Minibinder design against a Vibrionaceae DUF2069 domain-containing protein

The target is a DUF2069 domain-containing protein from Vibrionaceae.

Target sequence: MPNSHAIDMAPTTKLWLRTAQIGHFALLAWVLLWHSVISPAAEINPWFLTIAWSVPLLFPIKGLLAQKPYTFAWANFILLLYFLHSLTLVYVDEGERALAIIELLITSITFISNTLYSRLRGRELGLKLKKLSEYKHEEEQRFGS

Starting binder sequence: EEEEEEEEEELAEELEEQEEEAEFNAKSAAKFVRFVLKAVKGANSNGGITAIVEVIEELLDAHLEFFADL

In silico complex, binder last:
């Protein structure tokens, strides 16, 4: 039974995990819908923009589904591009401002959730590992086995 | 016992693999973001866009510190 990964997750940590996962996939779905259907680019190839904004979000998906805390932390760097995009369009664009506000909200919620999950889960896994390795080796080796 | 040591070693290897993957991905993503921010800042004289870039640069730096402490 592969239970080495089944370290109990606190309810708070699980909340941020689900929020982060939902937020990331919601952002992916939003940029796909935005650039392919709702407001395709007029001056450049709409498929180029759809791909350009979708592809960076694909890189962390494997780790997000595997619930790897470090993946949520580095995925936040990718989200900075979406902060840049959404804030710029809120500032300068006409007709796409509502779309940009939705992107900004999804990105903000996801960023906060990623940060909280990565810290909380990292601590849970780190504390468990320290207790198993440091204290057990030092305290119980005196009796063998 | 031996089973607990095997579980500990497996967990440690998995976390170490995650950490190595994450460090490479974080460095790559952060470098790309900084490149994009510099490009946008260099291509624009608009004060509002420059302010947005500077806020995101501060967030990038803060998150790099967060990631390093993780």
């Amino acid at each position: 039974m592969p239970n080495s990964h089944a370290i109990d997750m606190a309810p708070t940590t699980k909340l941020w995990l689900r929020t982060a996962q939902i937020g990331h996939f919601a952002l992916l779905a939003w940029v796909l819908l935005w650039h392919s259907v709702i407001s395709p680019a007029a001056e450049i190839n709409p498929w180029f923009l759809t791909i350009a904004w979708s592809v960076p979000l694909l890189f962390p998906i494997k780790g997000l589904l595997a619930q790897k805390p470090y993946t949520f932390a580095w995925a936040n760097f990718i989200l900075l591009l979406y902060f840049l995009h959404s804030l710029t369009l809120v500032y300068v664009d006409e007709g796409e401002r509502a779309l940009a506000i939705i992107e900004l909200l999804i990105t903000s919620i996801t960023f906060i959730s990623n940060t909280l999950y990565s810290r909380l889960r990292g601590r849970e896994l780190g504390l468990k590992l320290k207790k198993l390795s440091e204290y057990k080796h030092e305290e119980e080796q005196r009796f063998g086995s | 016992e031996e089973e607990e040591e095997e579980e500990e070693e497996e967990l440690a290897e998995e976390l170490e693999e995650q950490e190595e993957e994450a460090e490479f991905n974080a460095k790559s993503a952060a470098k790309f973001v900084r490149f994009v921010l510099k490009a946008v800042k260099g291509a624009n004289s608009n004060g509002g866009i420059t302010a947005i870039v500077e806020v995101i640069e501060e967030l990038l730096d803060a998150h790099l510190e967060f990631f390093a402490d993780l």

All structures and binding effects described here are computed, not measured.

Round 1 applies p.Ala29Gly to the starting binder, the initial template, and is predicted to be harmless. Ala29, in the binder's first helix, only brushes target Phe77 and Ile78, and glycine still grazes Phe77. The methyl group seems to contribute little, and the template stays.

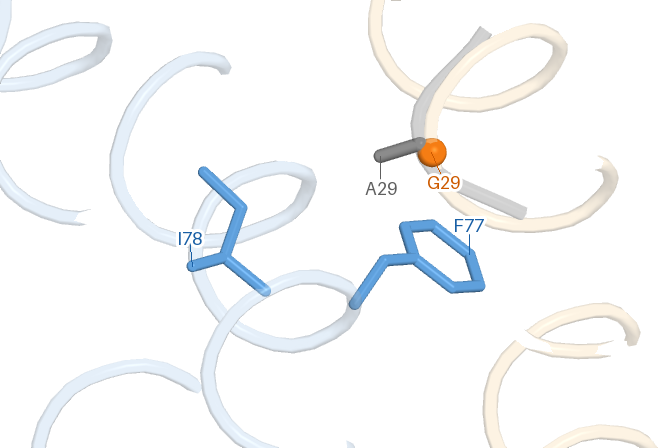
Binder p.Ala29Gly beside target Phe77 and Ile78, with the old side chain in gray, the new one in orange and target residues in blue. These views use one predicted model apiece and draw its polar contacts as dashes; some don't hold up in repeat predictions, and the text doesn't count them.

With p.Ala26Phe in round 2, computed binding goes down sharply. Ala26 rests against target Phe77, while the new ring also reaches Ala73 and Trp74. Binder Phe67 already covers those residues and now loses Trp74, and binder Leu59 comes away from target Phe83 and Phe111. The ring probably crowds an occupied space and displaces the second helix. It is discarded.

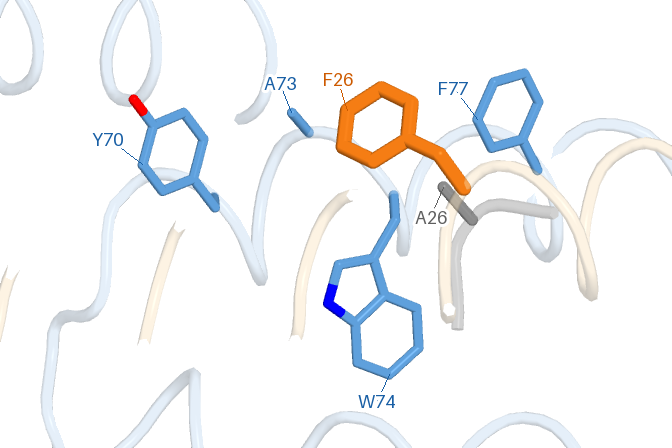
Binder p.Ala26Phe with target Tyr70, Ala73, Trp74 and Phe77.

Round 3 combines p.Val36Ala, p.Leu37Ile, p.Leu60Phe and p.Phe66Leu, and the predicted effect is strongly negative. In the first helix, Ala36 only skims target Leu81, and Ile37 loses the hold that leucine had on target Leu84. In the second, Phe60 keeps target Phe77 and Leu80, while Leu66 keeps Arg119 but gives up Thr115. Thinner hydrophobic packing is a plausible cause, though no single mutation can be blamed. None is kept.

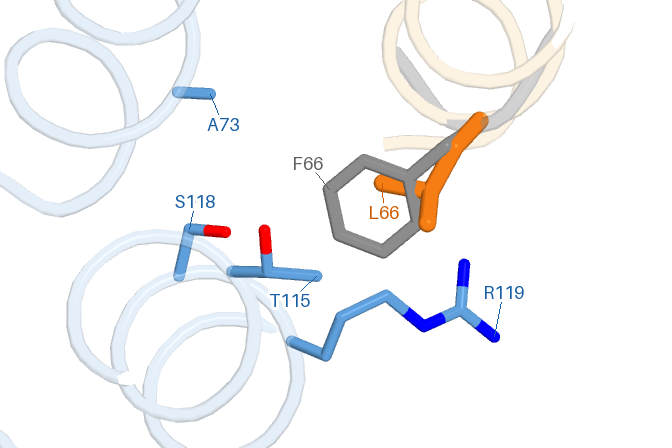
Binder p.Phe66Leu with target Ala73, Thr115, Ser118 and Arg119.

In round 4, p.Ile56Leu leaves computed binding about level. Ile56, in the second helix, lies against target Leu80, Phe83 and Leu84, and leucine retains the latter two. This nonpolar patch apparently accepts either branching pattern. The template keeps isoleucine.

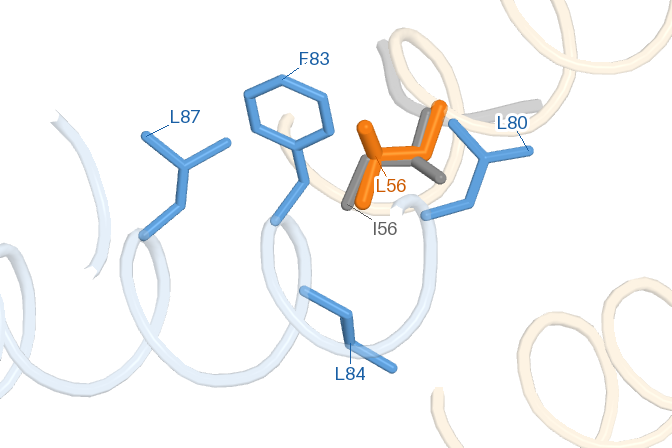
Binder p.Ile56Leu with target Leu80, Phe83, Leu84 and Leu87.

Round 5 tests p.Glu5Gln, which is predicted to be harmless. Glu5, early in the first helix, has no stable partner in this template, and glutamine merely grazes target Lys136. Removing the charge appears to matter little, and the mutation is not adopted.

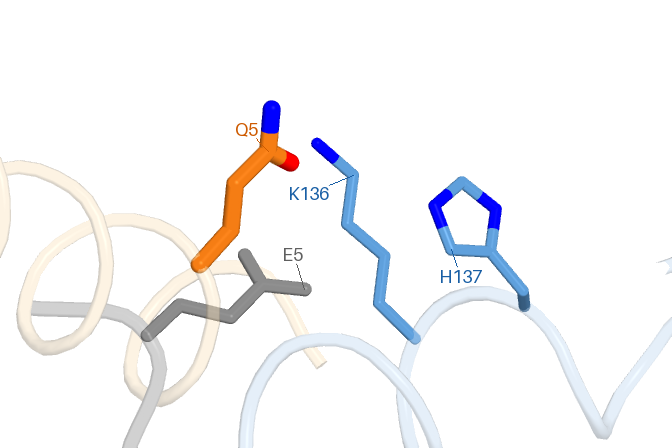
Binder p.Glu5Gln near target Lys136 and His137.

For p.Val33Trp in round 6, the predicted effect is large and negative. Val33 sits against target Leu80 and Leu81. Tryptophan adds Leu84 and a hydrogen bond to the backbone of target Phe77, but its binder neighbors pay for this: Ala30 loses target Phe77, and Phe32 and Val36 lose Leu81. The bulky indole likely wedges the first helix away from the target, so valine stays.

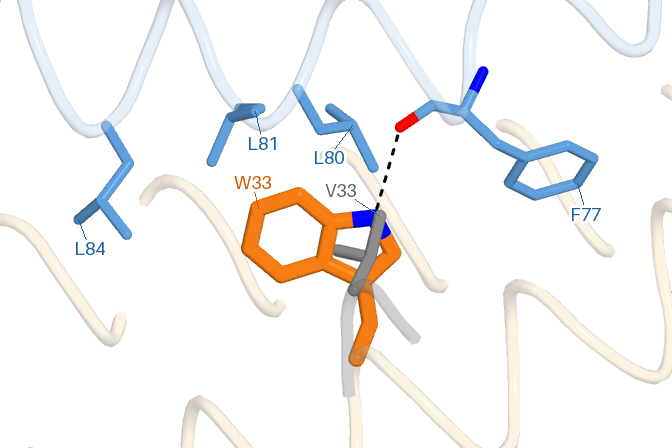
Binder p.Val33Trp with target Phe77, Leu80, Leu81 and Leu84.

Round 7 brings p.Ala22Pro, p.Asn25Asp, p.Ala26Gly and p.Ile49Phe together, and computed binding goes down steeply. Pro22 and Gly26 make only glancing contact where the alanines rested on target Tyr70 and Phe77. Asp25 still meets target Trp74, and Phe49 keeps isoleucine's partners, target Thr88, Tyr91 and Val92. Proline and glycine both tend to destabilize helices, which could explain why binder Gln18, Glu19 and Leu37 also lose contacts. The individual effects cannot be separated, and the set is dropped.

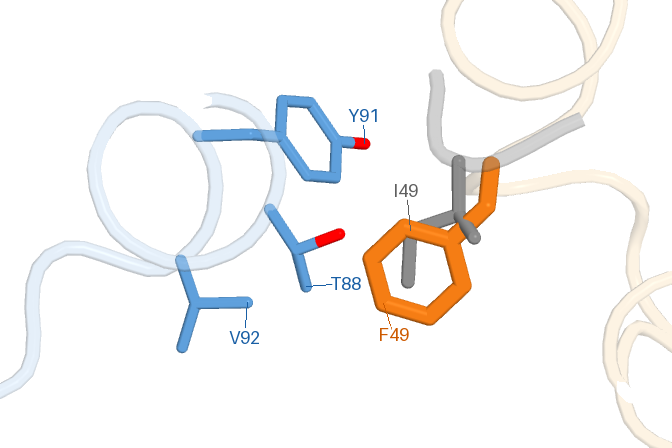
Binder p.Ile49Phe with target Thr88, Tyr91 and Val92.

The pair in round 8, p.Gln18Asp and p.Glu19Phe, is predicted to be helpful. Gln18 lay against Lys68, in a target loop, and aspartate adds a salt bridge to that contact. Phe19 replaces an acidic side chain with an aromatic one against target Tyr70. Charge pairing, ring packing or both may account for the gain. Both mutations enter the template.

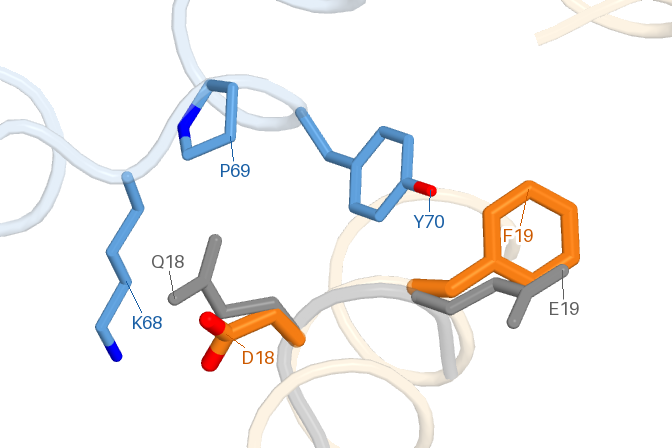
Binder p.Gln18Asp and p.Glu19Phe with target Lys68, Pro69 and Tyr70.

Round 9 introduces p.Leu11Ile, with a neutral predicted effect. Leu11, in the first helix, leans on target Lys128 and Leu129, whereas isoleucine meets Asn3 near the target's N-terminus. Binder Glu5 also loses a salt bridge to target Lys136 that the current template has. This region seems to allow more than one arrangement. Leucine is retained.

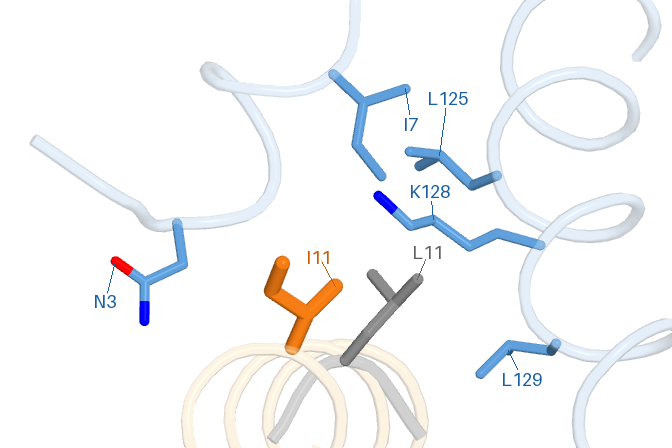
Binder p.Leu11Ile with target Asn3, Ile7, Leu125, Lys128 and Leu129.

Computed binding goes down in round 10, with p.Ile52Gln and p.Leu70Tyr. Gln52, in the second helix, keeps contact with target Leu87 and Tyr91 and forms hydrogen bonds to the backbone of Leu87 and Thr88. The tyrosine at the binder's C-terminus keeps target Tyr70 and Ser118 and bonds to the latter's backbone. However, binder His63 loses target Phe111, and binder Phe67 loses Trp74. The new bonds may not repay that lost packing or the burial of a polar amide. Neither mutation is kept.

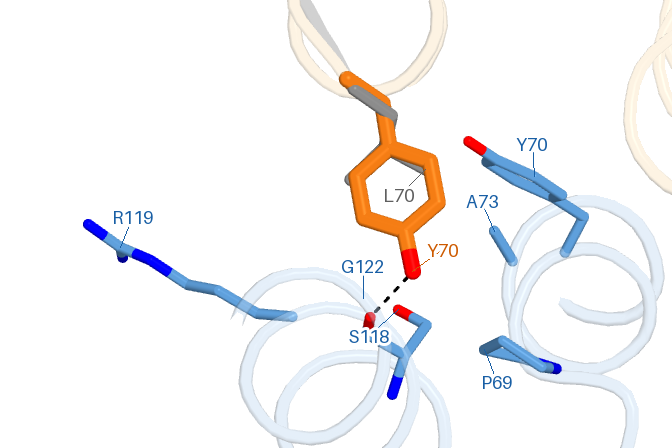
Binder p.Leu70Tyr with target Pro69, Tyr70, Ala73, Ser118, Arg119 and Gly122.

Round 11 makes p.Leu11Glu, p.Ala30Asn, p.Gly48Leu and p.Val53Phe, a set predicted to be very harmful. Glu11 trades packing on target Lys128 and Leu129 for a hydrogen bond to the backbone of target Ala6. Asn30 puts a polar group against target Phe77. Leu48 and Phe53 turn faint contacts with target Tyr91 and Leu84 into firm ones, while binder Asp18 loses its salt bridge. Misplaced polarity and added bulk are both possible causes, and the template is unchanged.

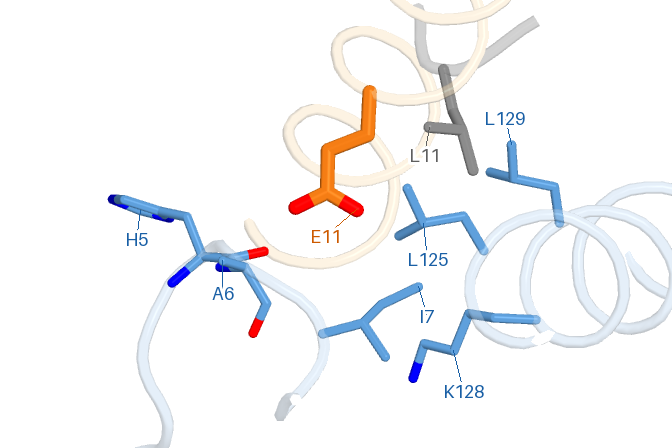
Binder p.Leu11Glu with target His5, Ala6, Ile7, Leu125, Lys128 and Leu129.

In round 12, p.Ile49Leu is predicted to be harmless. Both side chains sit on target Thr88 and Tyr91, near the start of the binder's second helix. Binder Asn46 loses its hydrogen bond to target Tyr91 and some packing farther along the helix slips, apparently at little cost. Isoleucine stays.

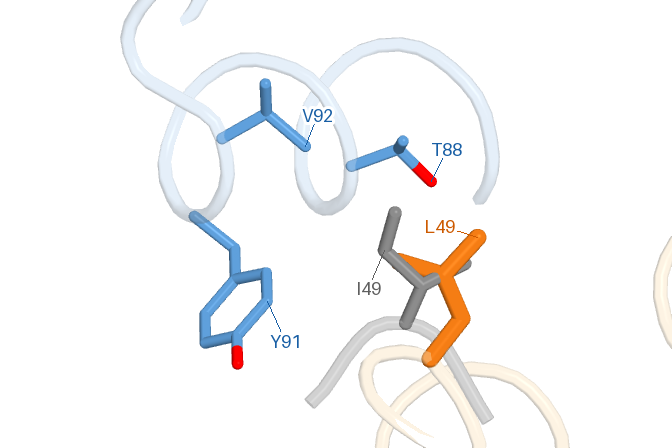
Binder p.Ile49Leu with target Thr88, Tyr91 and Val92.

Round 13 joins p.Leu11Phe, p.Asp18Ser, p.Asn25Asp and p.Phe67Gln, and computed binding goes far down. Phe11 extends its contacts to target Ile7 and Leu125, and Asp25 remains on target Trp74. Ser18 gives up the salt bridge to target Lys68, and Gln67 only brushes target Ala73, Trp74 and Phe77, which phenylalanine covered closely. Those two losses are the likeliest explanation, although neither is tested alone. The set is discarded.

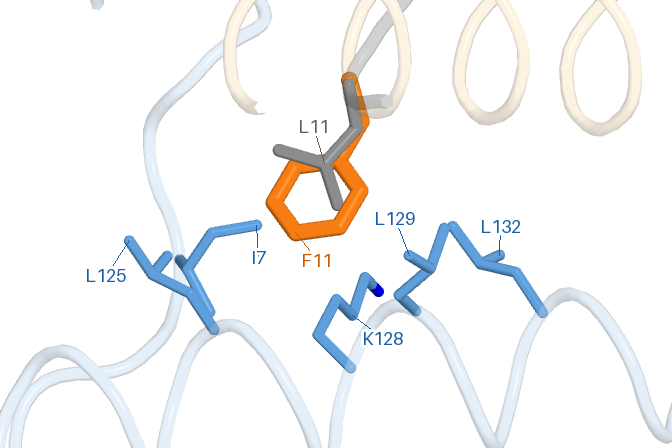
Binder p.Leu11Phe with target Ile7, Leu125, Lys128, Leu129 and Leu132.

With p.Glu14Asp in round 14, computed binding hardly moves. Neither acid has a lasting target contact from this spot in the first helix, which probably explains the tolerance. Binder Glu5 loses its salt bridge to target Lys136, again with no evident penalty. The template keeps glutamate.

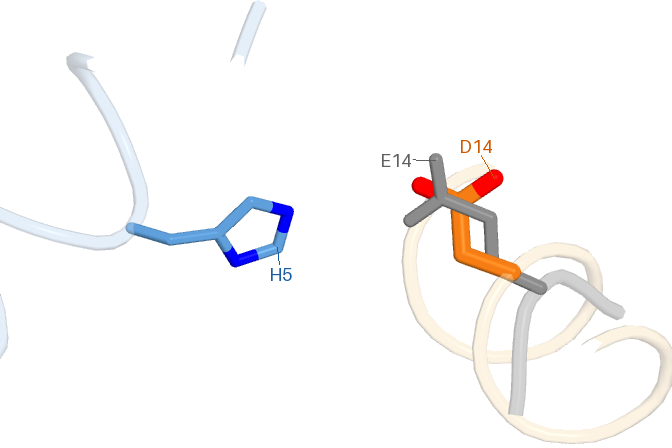
Binder p.Glu14Asp near target His5.

Round 15 tries p.Glu1Met, and computed binding goes up. Glu1, at the binder's N-terminus, sat close to the like charge of target Glu139. Methionine is uncharged and lies against Glu139 and Phe143. Relief of the repulsion is a likely reason, perhaps aided by the new packing. Met1 joins the template.

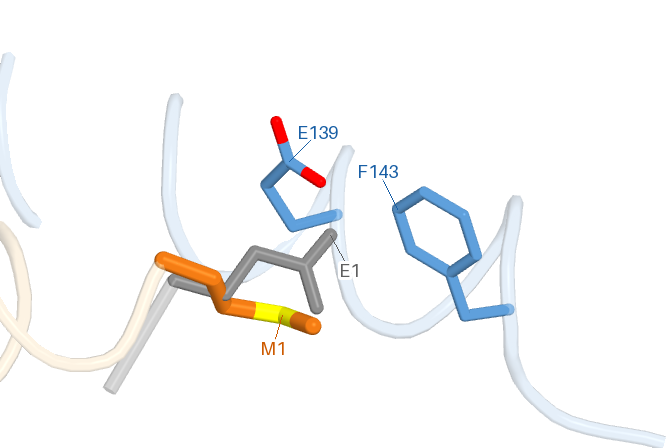
Binder p.Glu1Met with target Glu139 and Phe143.

For round 16, with p.Glu3His, p.Glu8Ala, p.Phe19Arg and p.Asn46Asp, the predicted effect is positive. Position 3 has no stable target contact before or after. Ala8 keeps target Leu132 and lets go of Ser133. Arg19 lies on target Tyr70 as phenylalanine did, and Asp46, in the loop between the helices, preserves the packing and hydrogen bond with target Tyr91. The contacts do not explain the gain, though a less acidic first helix may help. All four mutations are carried forward.

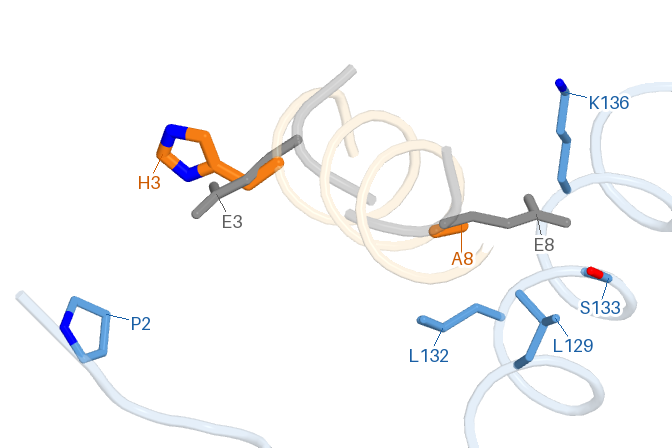
Binder p.Glu8Ala and p.Glu3His with target Pro2, Leu129, Leu132, Ser133 and Lys136.

In round 17, p.Met1His has a neutral predicted effect. Met1 rests on target Tyr135 in this template, and histidine rests on Glu139 instead. Their equivalence suggests that removing the negative charge matters more here than any particular packing. Methionine stays.

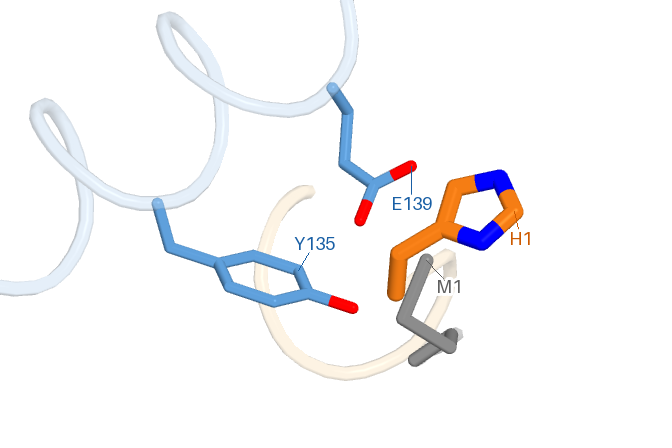
Binder p.Met1His with target Tyr135 and Glu139.

Round 18 repeats p.Ala29Gly on the updated template, and it is again predicted to be harmless. Alanine skims target Phe77 and Ile78, and glycine only Phe77, so there seems to be little to lose. The mutation is not adopted.

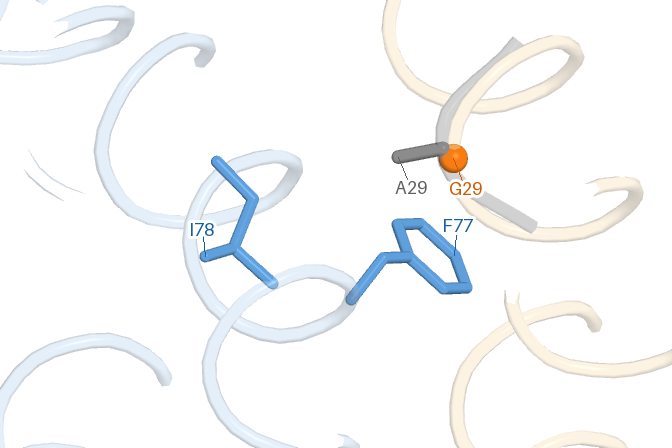
Binder p.Ala29Gly with target Phe77 and Ile78.

Round 19 combines p.Asp18Ile, p.Arg19Asp, p.Ala62Lys and p.Leu70Phe, and is predicted to be harmful. Ile18 touches target Lys68 and Tyr70 but cannot form a salt bridge. Asp19 gains a hydrogen bond to target Tyr70, Lys62 finds no stable partner, and binder Phe70 adds target Pro69. Elsewhere, binder His63 loses target Phe111, as it did when tyrosine occupied binder position 70. The missing salt bridge or the larger terminal ring could be responsible, and the template stays.

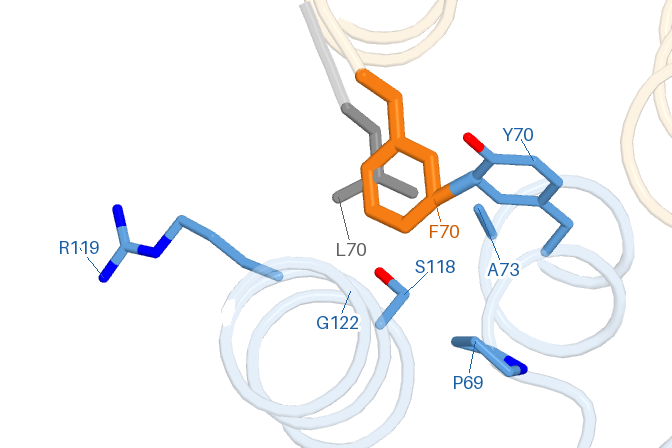
Binder p.Leu70Phe with target Pro69, Tyr70, Ala73, Ser118, Arg119 and Gly122.

The best design overall is the template from round 16, whose computed binding is far above that of the starting binder. It carries p.Glu1Met, p.Glu3His, p.Glu8Ala, p.Gln18Asp, p.Glu19Arg and p.Asn46Asp, and its interface is predicted with confidence.

Final binder sequence: MEHEEEEAEELAEELEEDREEAEFNAKSAAKFVRFVLKAVKGANSDGGITAIVEVIEELLDAHLEFFADL

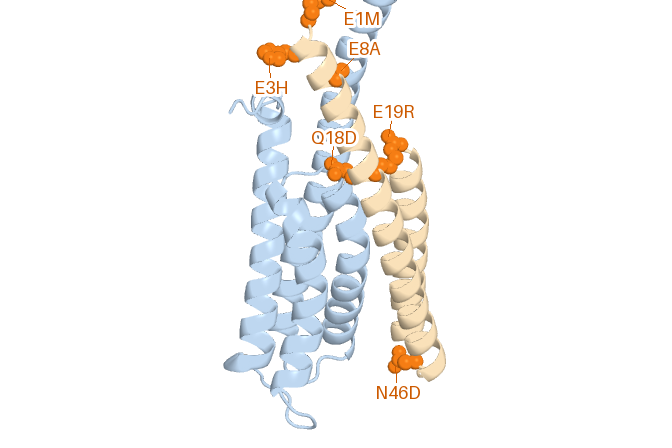
The whole final complex, with the target in pale blue, the binder in pale orange and side chains that differ from the start as orange spheres.

The predictions favor a binder that preserves a close, mostly hydrophobic fit along the target surface from Tyr70 to Tyr91. On the binder's first helix, this means small residues at 22, 26 and 30, facing target Tyr70, Trp74 and Phe77, and medium aliphatic ones at 33, 36 and 37, facing Leu80, Leu81 and Leu84. The second helix contributes aliphatic side chains at 49, 52, 56, 59 and 60, with leucine or isoleucine acceptable at 49 and 56, followed by His63, Phe66 and Phe67 against the patch that includes target Ala73, Phe77, Phe111 and Thr115. Many of these preferences rest on contacts or combined mutations alone.

At the edges, the predictions favor aspartate at binder position 18 opposite target Lys68, a long or aromatic side chain at 19 over target Tyr70, and a nonacidic residue at position 1 near target Glu139. They disfavor large aromatic residues at 26 and 33 most clearly. With less certainty, they also argue against proline or glycine at 22 and 26, polar replacements at 30, 52 and 67, and a ring at binder position 70. Extra contacts or hydrogen bonds are not expected to help when they disturb the packing around them.